# Reshaping a minibinder against a DUF5606 domain

The binder covers a patch of β-strands and loops on a DUF5606 domain-containing protein from a Bacteroidota bacterium. Here hydrophobic side chains lie beside a polar turn and a few positive charges.

Target sequence: MKFSEIVSITGLPGLYRVLNSKSNGVVVTGLEDGKSQFISVRVHAISNLESISMYMKDGETRELKFIFSDMLKMENDTPPADSKASNDELRNYFKKIEPNHDTERVHVSDIKKAIKWYHILKSNNLIKSEEDWKKEEGTAEEEDKKEG

Starting binder, 66 residues in three helices: SEAENRAELEEFRELLRETVRKAPISEQPGLYRAFRDYARKDGAPELVPEMLRITDEVQREIERQQ

This is the structural model for those sequences.
């Protein structure tokens, strides 16, 4: 199971692994319940988790997977806030994890979702260090390079 | 149109066959259920009978090969 196979689906809680896809939809399994579904793209928006970024100050963005890496690295010193915690607690947690996030564009609901996703991803061993993510990207680019 | 319907049915068949063949046998019943659920909930009403027949056909095909 690879992180690149993980998606979120609007209107459905949790995270899903894509098994197969066509123009009309995708076949997925839930990471929490293992249940298979055929999801129509006419009904649901489907977002690849690897392509999701969070807004930073000054209009920059950071890929969400690297924020998950920081959450994992810092867990012993800065454990995640409860996703049902007060808005102030959630905000304070994210200030510690990524001080550069844009507090006006990043809403409390985004923080809650990131925390819920973090726990799902961690329990499936899908979170790598930033260095390991970048090594994989470098290796994949070298493998795609063609010389005739 | 009839051409669009035939293309949708063939895409449904191909997706079902490919997905089930990759899956462990223990997961296959859930996949057949998922495709029948899709047909009933999200299929065009006029195509539902044929989508269900396609699911039955592919299931028999794959089970004979196993």
């Amino acid at each position: 199971m690879k992180f690149s196979e993980i998606v979120s689906i609007t209107g459905l809680p949790g995270l899903y692994r894509v098994l197969n896809s066509k123009s009309n939809g995708v076949v997925v399994t839930g990471l929490e319940d293992g249940k298979s579904q055929f999801i129509s793209v006419r009904v649901h928006a489907i977002s690849n988790l690897e392509s999701i970024s969070m807004y930073m100050k000054d209009g920059e963005t950071r890929e969400l997977k690297f924020i998950f890496s920081d959450m994992l690295k810092m867990e012993n010193d800065t454990p995640p806030a409860d996703s049902k915690a007060s808005n102030d607690e959630l905000r304070n947690y994210f200030k510690k994890i990524e001080p550069n996030h844009d507090t006006e564009r990043v809403h409390v609901s985004d923080i809650k979702k990131a925390i819920k996703w973090y726990h799902i991803l961690k329990s499936n061993n899908l979170i790598k260090s930033e260095e390991d993510w970048k090594k994989e990207e470098g290796t994949a680019e070298e493998e795609d390079k063609k010389e005739g | 149109s009839e051409a669009e319907n035939r293309a949708e049915l063939e895409e449904f068949r191909e997706l079902l066959r490919e997905t089930v063949r990759k899956a462990p046998i223990s997961e296959q019943p859930g996949l057949y259920r998922a495709f029948r659920d899709y047909a009933r909930k999200d299929g065009a009403p006029e195509l539902v009978p044929e989508m269900l027949r396609i699911t039955d056909e592919v299931q028999r095909e794959i089970e004979r090969q196993q």

Binder helix 1 lays L15 across target V27 and F38, while binder E11 and E18 meet the polar stretch from target N20 to N24. Helix 2 brings binder A34, F35 and Y38 against the strand from target S36 to S40.

All structures and outcomes here come from computed predictions, not from measurements. Mutations always refer to the binder, and each mutant is built from the running best.

## 1. E14S+E18Q

In helix 1, binder E14 grazes target K22, while binder E18 forms a salt bridge with that lysine and hydrogen-bonds to target N20. For this mutant, predicted affinity declines.

No reliable pose emerges. Removing negative charge beside the lysine is a plausible cause, though the mutations are not tested separately.

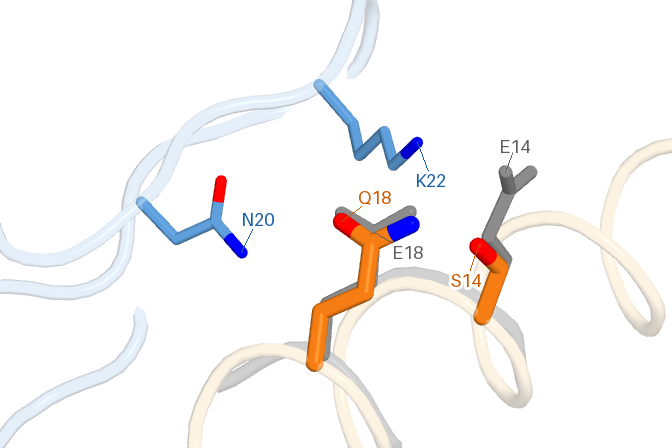
E18Q and E14S near target N20 and K22, with old side chains gray, new ones orange and target residues blue. Only one of the repeated predictions is pictured each time, with dashes for its possible hydrogen bonds; the text counts only contacts that most of the models share.

## 2. E11Q+T19E

Binder E11 rests on target K22 and hydrogen-bonds to the S23–N24 turn. Further along helix 1, T19 hydrogen-bonds to target N20 and touches target V27. This mutant is predicted to be much the weaker binder.

Its placement is uncertain. Glutamine may be a poorer acceptor for the turn, or the new glutamate may be costly beside a hydrophobic valine.

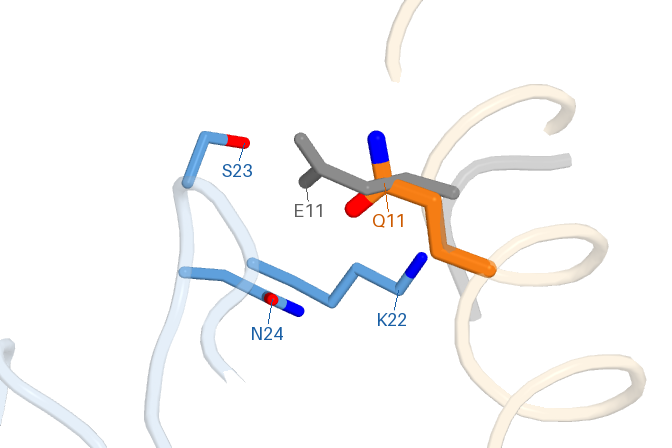
E11Q beside target K22, S23 and N24.

## 3. Y38F+I62F

Binder Y38, in helix 2, lies against target F38 and S40, while binder I62, in helix 3, has no lasting target contact. The pair tends to improve predicted binding and becomes the running best.

Binder F38 keeps the same partners, and binder F62 stays off the interface. Shedding the hydroxyl may make the ring easier to bury, but an effect of I62F on the fold is also possible.

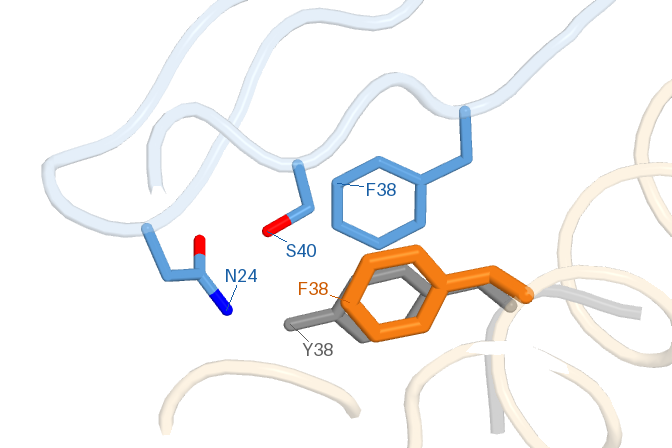
Y38F with target N24, F38 and S40.

## 4. L15A+L31F

Binder L15 nestles among target N20, S21, K22, V27 and F38. Binder L31, in helix 2, only brushes target L19, V27 and S36. With these mutations, the modelled complex seems far more loosely bound.

The new contacts cannot be assigned reliably. Alanine probably leaves a hollow at the centre of the interface, and the added ring may crowd its edge.

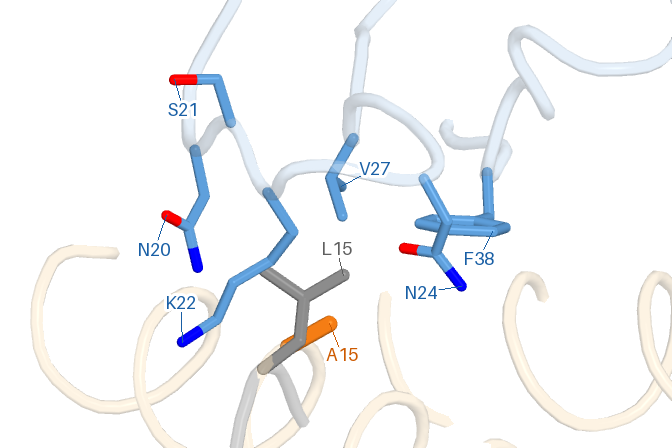
L15A amid target N20, S21, K22, V27 and F38.

## 5. E27L+A34L

In helix 2, binder E27 skims target R17, and binder A34 sits against target S36 and Q37. In this mutant, the predicted interaction is greatly weakened.

No dependable arrangement is found. Alanine lets a helix approach a strand closely, so leucine may simply not fit. Losing a negative charge near the arginine could add to the cost.

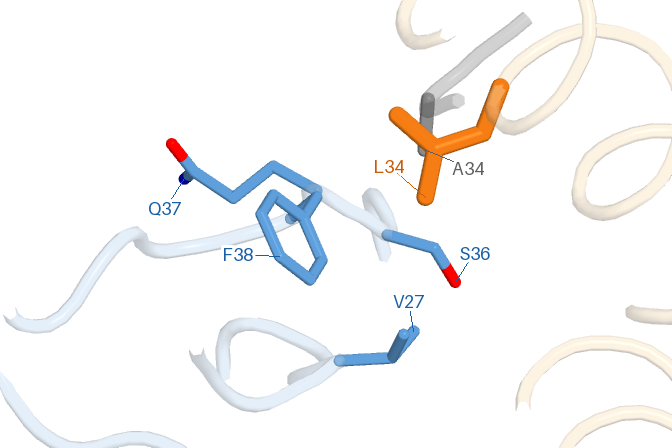
A34L facing target V27, S36, Q37 and F38.

## 6. E8A+L15A

Binder E8, early in helix 1, forms a salt bridge with target R42, and binder L15 covers the patch around target V27 and F38. We'd expect binding to be much weaker than the running best's.

The pose is again unresolved. Both mutants containing L15A fare badly, which casts suspicion on the lost leucine, although this one also gives up a charge pair.

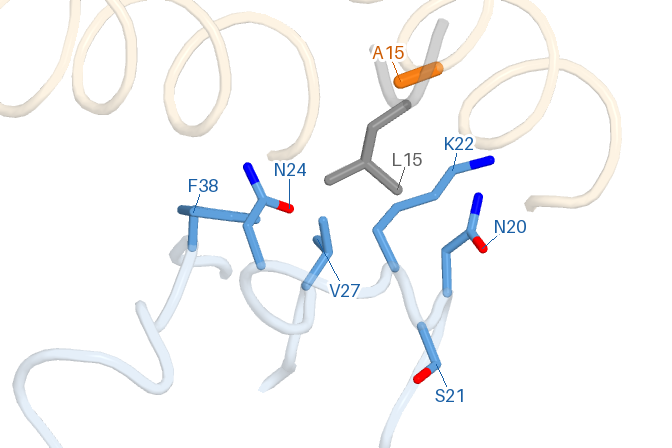
L15A surrounded by target N20, K22, N24, V27 and F38.

## 7. E11T+F38I

Binder E11 touches target K22 and hydrogen-bonds to target S23, including its backbone. Binder F38 leans on target F38 and S40. Predicted affinity falls sharply for this mutant.

There is no trustworthy pose to inspect. Both replacements are shorter and β-branched, so they may reach the target poorly and also strain their helices.

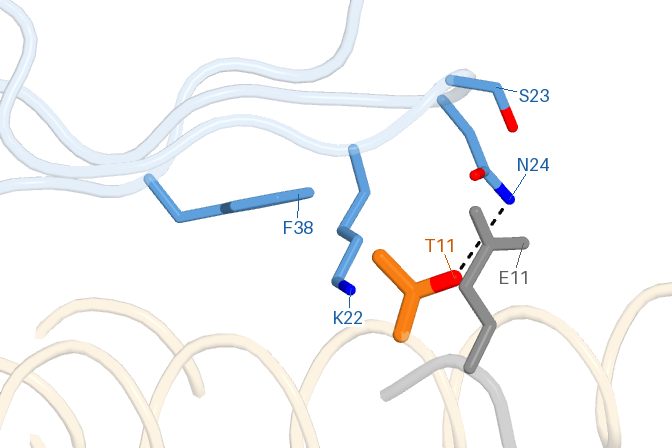
E11T near target K22, S23, N24 and F38.

## 8. P29R+E46K

Neither binder P29, in helix 2, nor binder E46, in helix 3, touches the target consistently. This mutant is computed to be the stronger binder, and both mutations are carried forward.

The new side chains also stay clear, while binder L31 settles onto target S36. Replacing proline may adjust the helix, but direct contacts do not explain the gain.

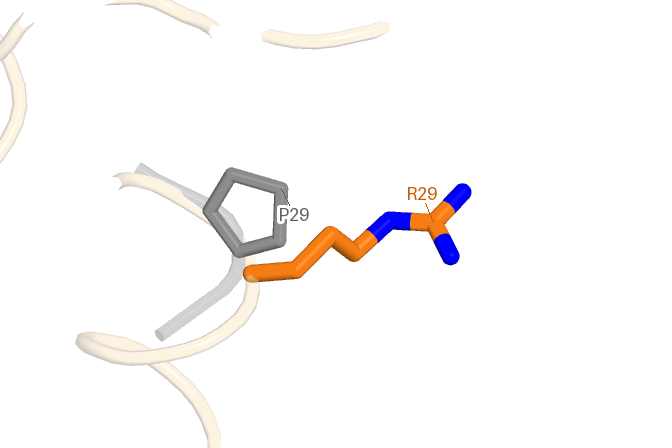
P29R, with no target residue near enough to draw.

## 9. E11D+A39V

Binder E11 lies along target K22 and hydrogen-bonds to target S23, while binder A39, in helix 2, has no regular target partner. This pair worsens predicted binding considerably.

The binder cannot be placed with confidence. In this background, the shorter aspartate may struggle to reach the turn, or valine may disturb the packing between helices.

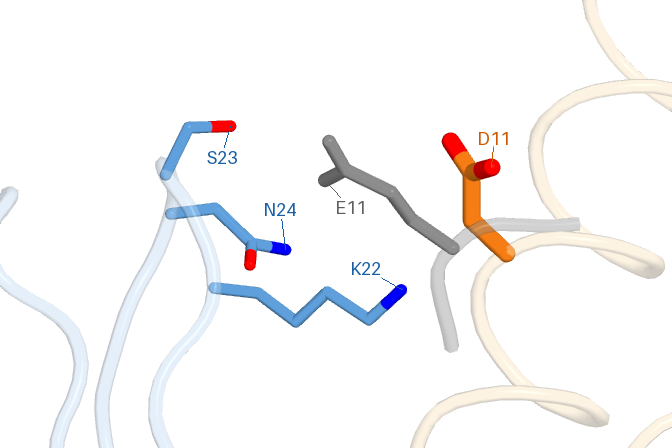
E11D next to target K22, S23 and N24.

## 10. Y32F+A44E

Binder Y32, in helix 2, and binder A44, in the following loop, both lack stable target contacts. With this pair, the modelled complex seems more loosely bound.

Neither replacement engages the target, so the contacts leave the decline unexplained.

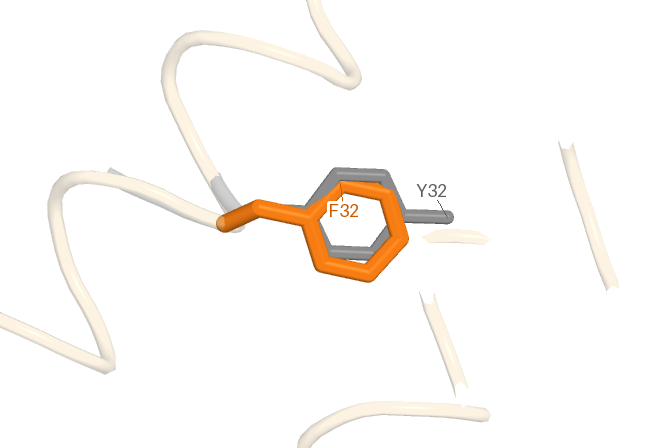
Y32F, with no target residue within drawing range.

## 11. N5Q+R13L

Binder N5 and R13 belong to helix 1, and neither holds a contact with the target. In this mutant, the predicted interaction is greatly strengthened, making it the running best.

The new residues remain off the interface, but contacts change elsewhere. Binder E8 gains packing against target N24 and a salt bridge to target R42, and binder E11 gains a hydrogen bond to the target N24 backbone. Binder F12, L31 and A34 let go of target F38, S36 and Q37, respectively.

Helix 1 may be seated differently. Glutamine favors helices more than asparagine does, and leucine could alter internal packing, but neither can be credited alone.

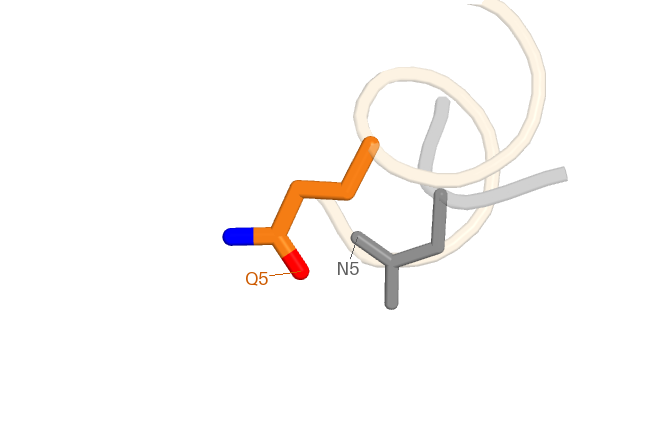
N5Q, with the old binder laid onto the new pose and no target residue close enough to show.

## 12. E8P+L15Y

Binder E8 now meets target N24 and R42, and binder L15 fits among target N20 to K22, V26, V27 and F38. We'd expect this mutant to bind far more weakly than the running best.

No convincing pose results. Proline removes the charge and may distort the helix, while tyrosine is probably too bulky for the leucine's site.

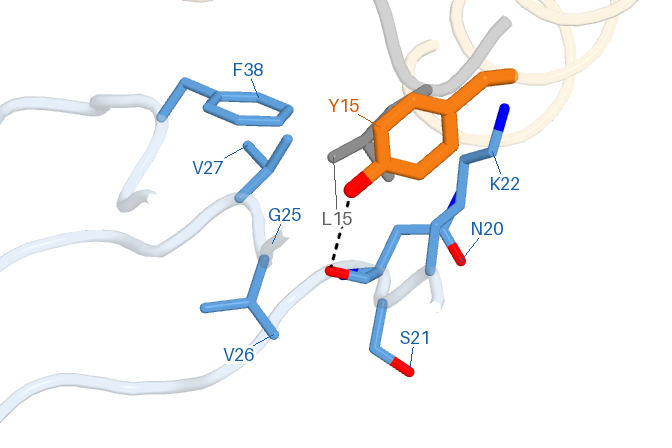
L15Y among target N20, S21, K22, V26, V27 and F38.

## 13. E11R+L15F

Binder E11 lies against target K22 to N24 and hydrogen-bonds to the turn, next to the central binder L15. For this mutant, predicted affinity drops steeply.

The pose shifts. Binder F15 retains most of leucine's partners, but binder R11 finds no steady hold. Binder E8 loses target N24 and R42, and binder F12 also leaves that asparagine. New contacts from binder T19, K22 and A23 to target N20 or L19 apparently do not compensate. Repulsion between the arginine and target K22, or the larger ring, may displace the helix.

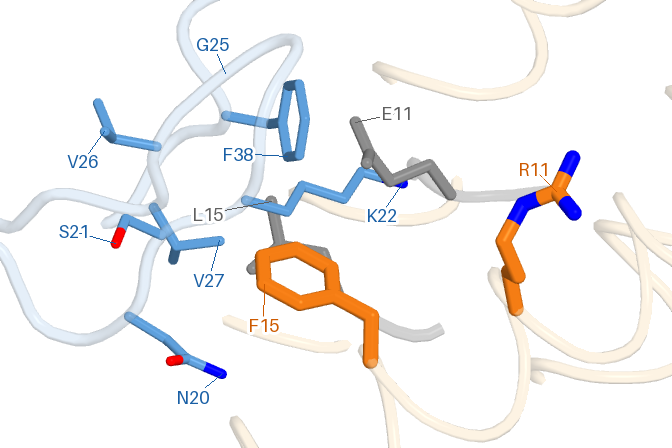
L15F and E11R with target N20, S21, K22, V27 and F38.

## 14. E11Y+L16W

Binder E11 hydrogen-bonds to target S23 and N24, and binder L16, also in helix 1, touches target F38. This mutant is predicted to be the weaker binder by a wide margin.

Tyrosine bonds to the turn's backbone but no longer to its side chains, and tryptophan still meets target F38. Binder T19 gains packing with target N24's strand neighbour N20, while binder E8 loses its packing with target N24. A phenol may be a poor substitute for the carboxylate, though tryptophan's bulk could also matter.

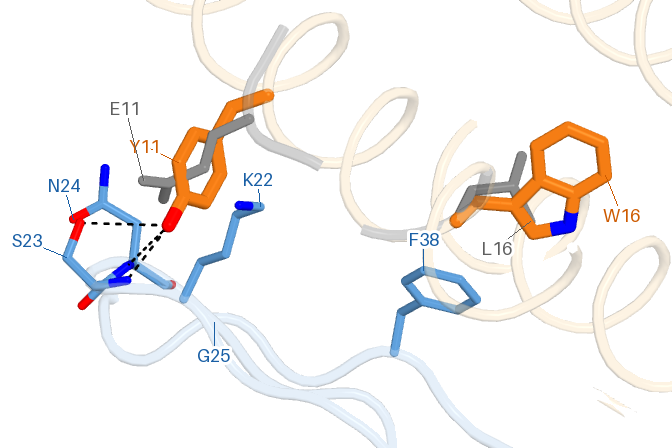
E11Y and L16W beside target K22, S23, N24 and F38.

## 15. F12T+D42N

Binder F12 spans target N24, G25, I39 and S40. Binder D42, in helix 2, makes a backbone hydrogen bond to target R42. Together, these mutations worsen computed binding markedly.

Threonine hydrogen-bonds to target N24 and touches target F38, while asparagine loses hold of the target. Binder E11 loses its hydrogen bonds to the turn, although binder L16, T19 and E27 gain contacts with target V27, N20 and R17, respectively. The F12 ring may therefore help position its neighbour as well as cover surface.

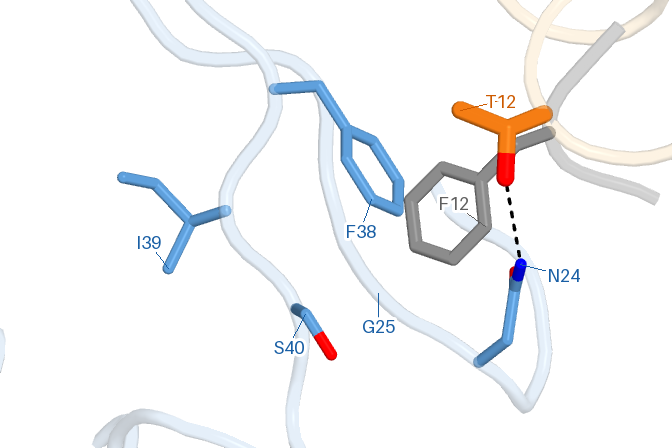
F12T against target N24, G25, F38, I39 and S40.

## 16. L16Y+F38L

Binder L16 and F38 approach target F38 from different helices, and the binder's ring also reaches target S40. With both changed, the modelled complex seems much more loosely bound.

Its geometry is uncertain. Leucine, like isoleucine earlier, may fail to replace a flat aromatic face, and tyrosine may crowd position 16.

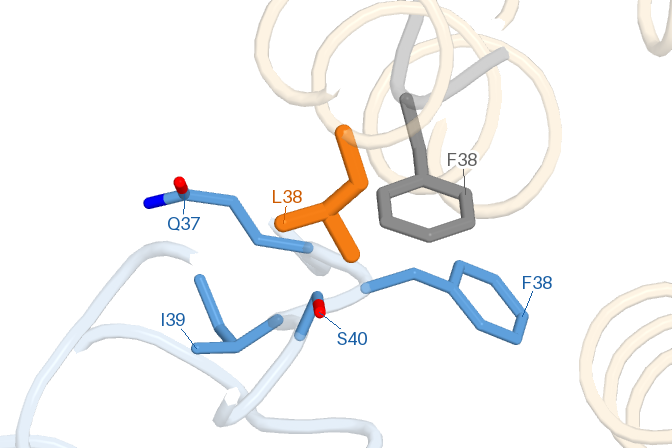
F38L, with the mutant laid onto the earlier design's pose, near target Q37, F38, I39 and S40.

## 17. L15Y+L16I

Binder L15 fills the site around target V27, and both leucines touch target F38. In this mutant, the predicted interaction is severely weakened.

No pose is reliable. Alanine, phenylalanine and tyrosine at position 15 all accompany large losses, suggesting a site closely matched to leucine, though each comes with a second mutation.

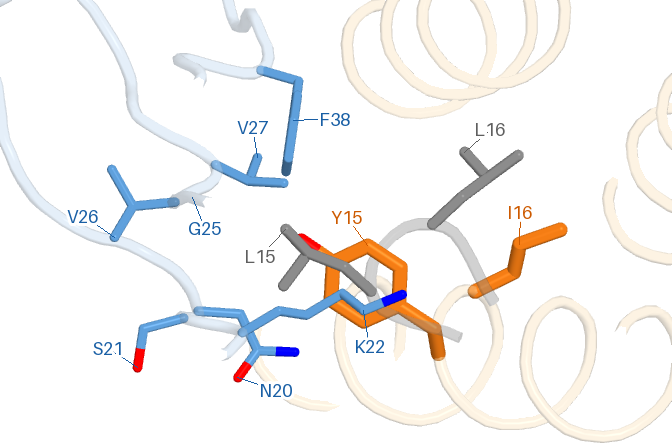
L15Y and L16I near target N20, K22, V26, V27 and F38.

## 18. E11D+A39V

The pair from mutant 9 returns on a binder that now carries N5Q+R13L. Binder E11 touches target K22 and hydrogen-bonds to target S23 and N24, while binder A39 has no steady target partner. We'd expect binding to be on par with the running best's, and the mutations are not kept.

Aspartate retains only a hydrogen bond to target N24, valine stays off the target, and binder E8 loses its packing against that same asparagine. A pair that was costly before is now tolerated, perhaps because helix 1 sits differently against the turn. A mutation's effect can depend on the sequence around it.

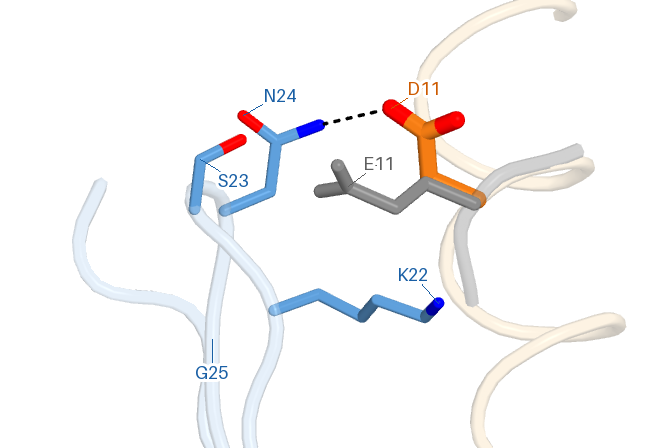
E11D beside target K22, S23, N24 and G25.

## What this target wants

The overall best is mutant 11, which combines Y38F+I62F, P29R+E46K and N5Q+R13L. It is predicted to bind far better than the start, with a confidently modelled interface.

Final sequence: SEAEQRAELEEFLELLRETVRKAPISEQRGLYRAFRDFARKDGAPKLVPEMLRITDEVQREFERQQ

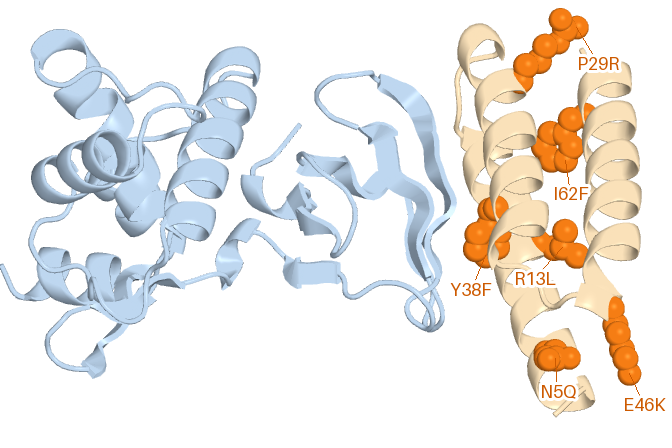
The final complex, with the target pale blue, the binder pale orange and side chains that differ from the start as orange spheres.

The predictions favor a closely fitted hydrophobic centre around target V27 and F38. On the binder, that means leucine at 15 and 16, phenylalanine at 12 and 38, and a small alanine at 34. Binder F35 also touches this patch but is untested.

Around the centre, they favor acidic binder residues: E8 for target R42, E11 for the target S23–N24 turn, and E14 and E18 near target K22. Aspartate at 11 is tolerated in only one of the backgrounds tried.

They disfavor shrinking or enlarging binder L15, replacing the rings at 12 or 38 with smaller side chains, adding bulk at 16 or 34, putting a charge at 19, and neutralizing or reversing the acidic rim. Because mutations come in pairs, each of these preferences is an inference. Of the retained mutations, only Y38F touches the target, so the predictions favor preserving the contact chemistry while exploring the helices that support it.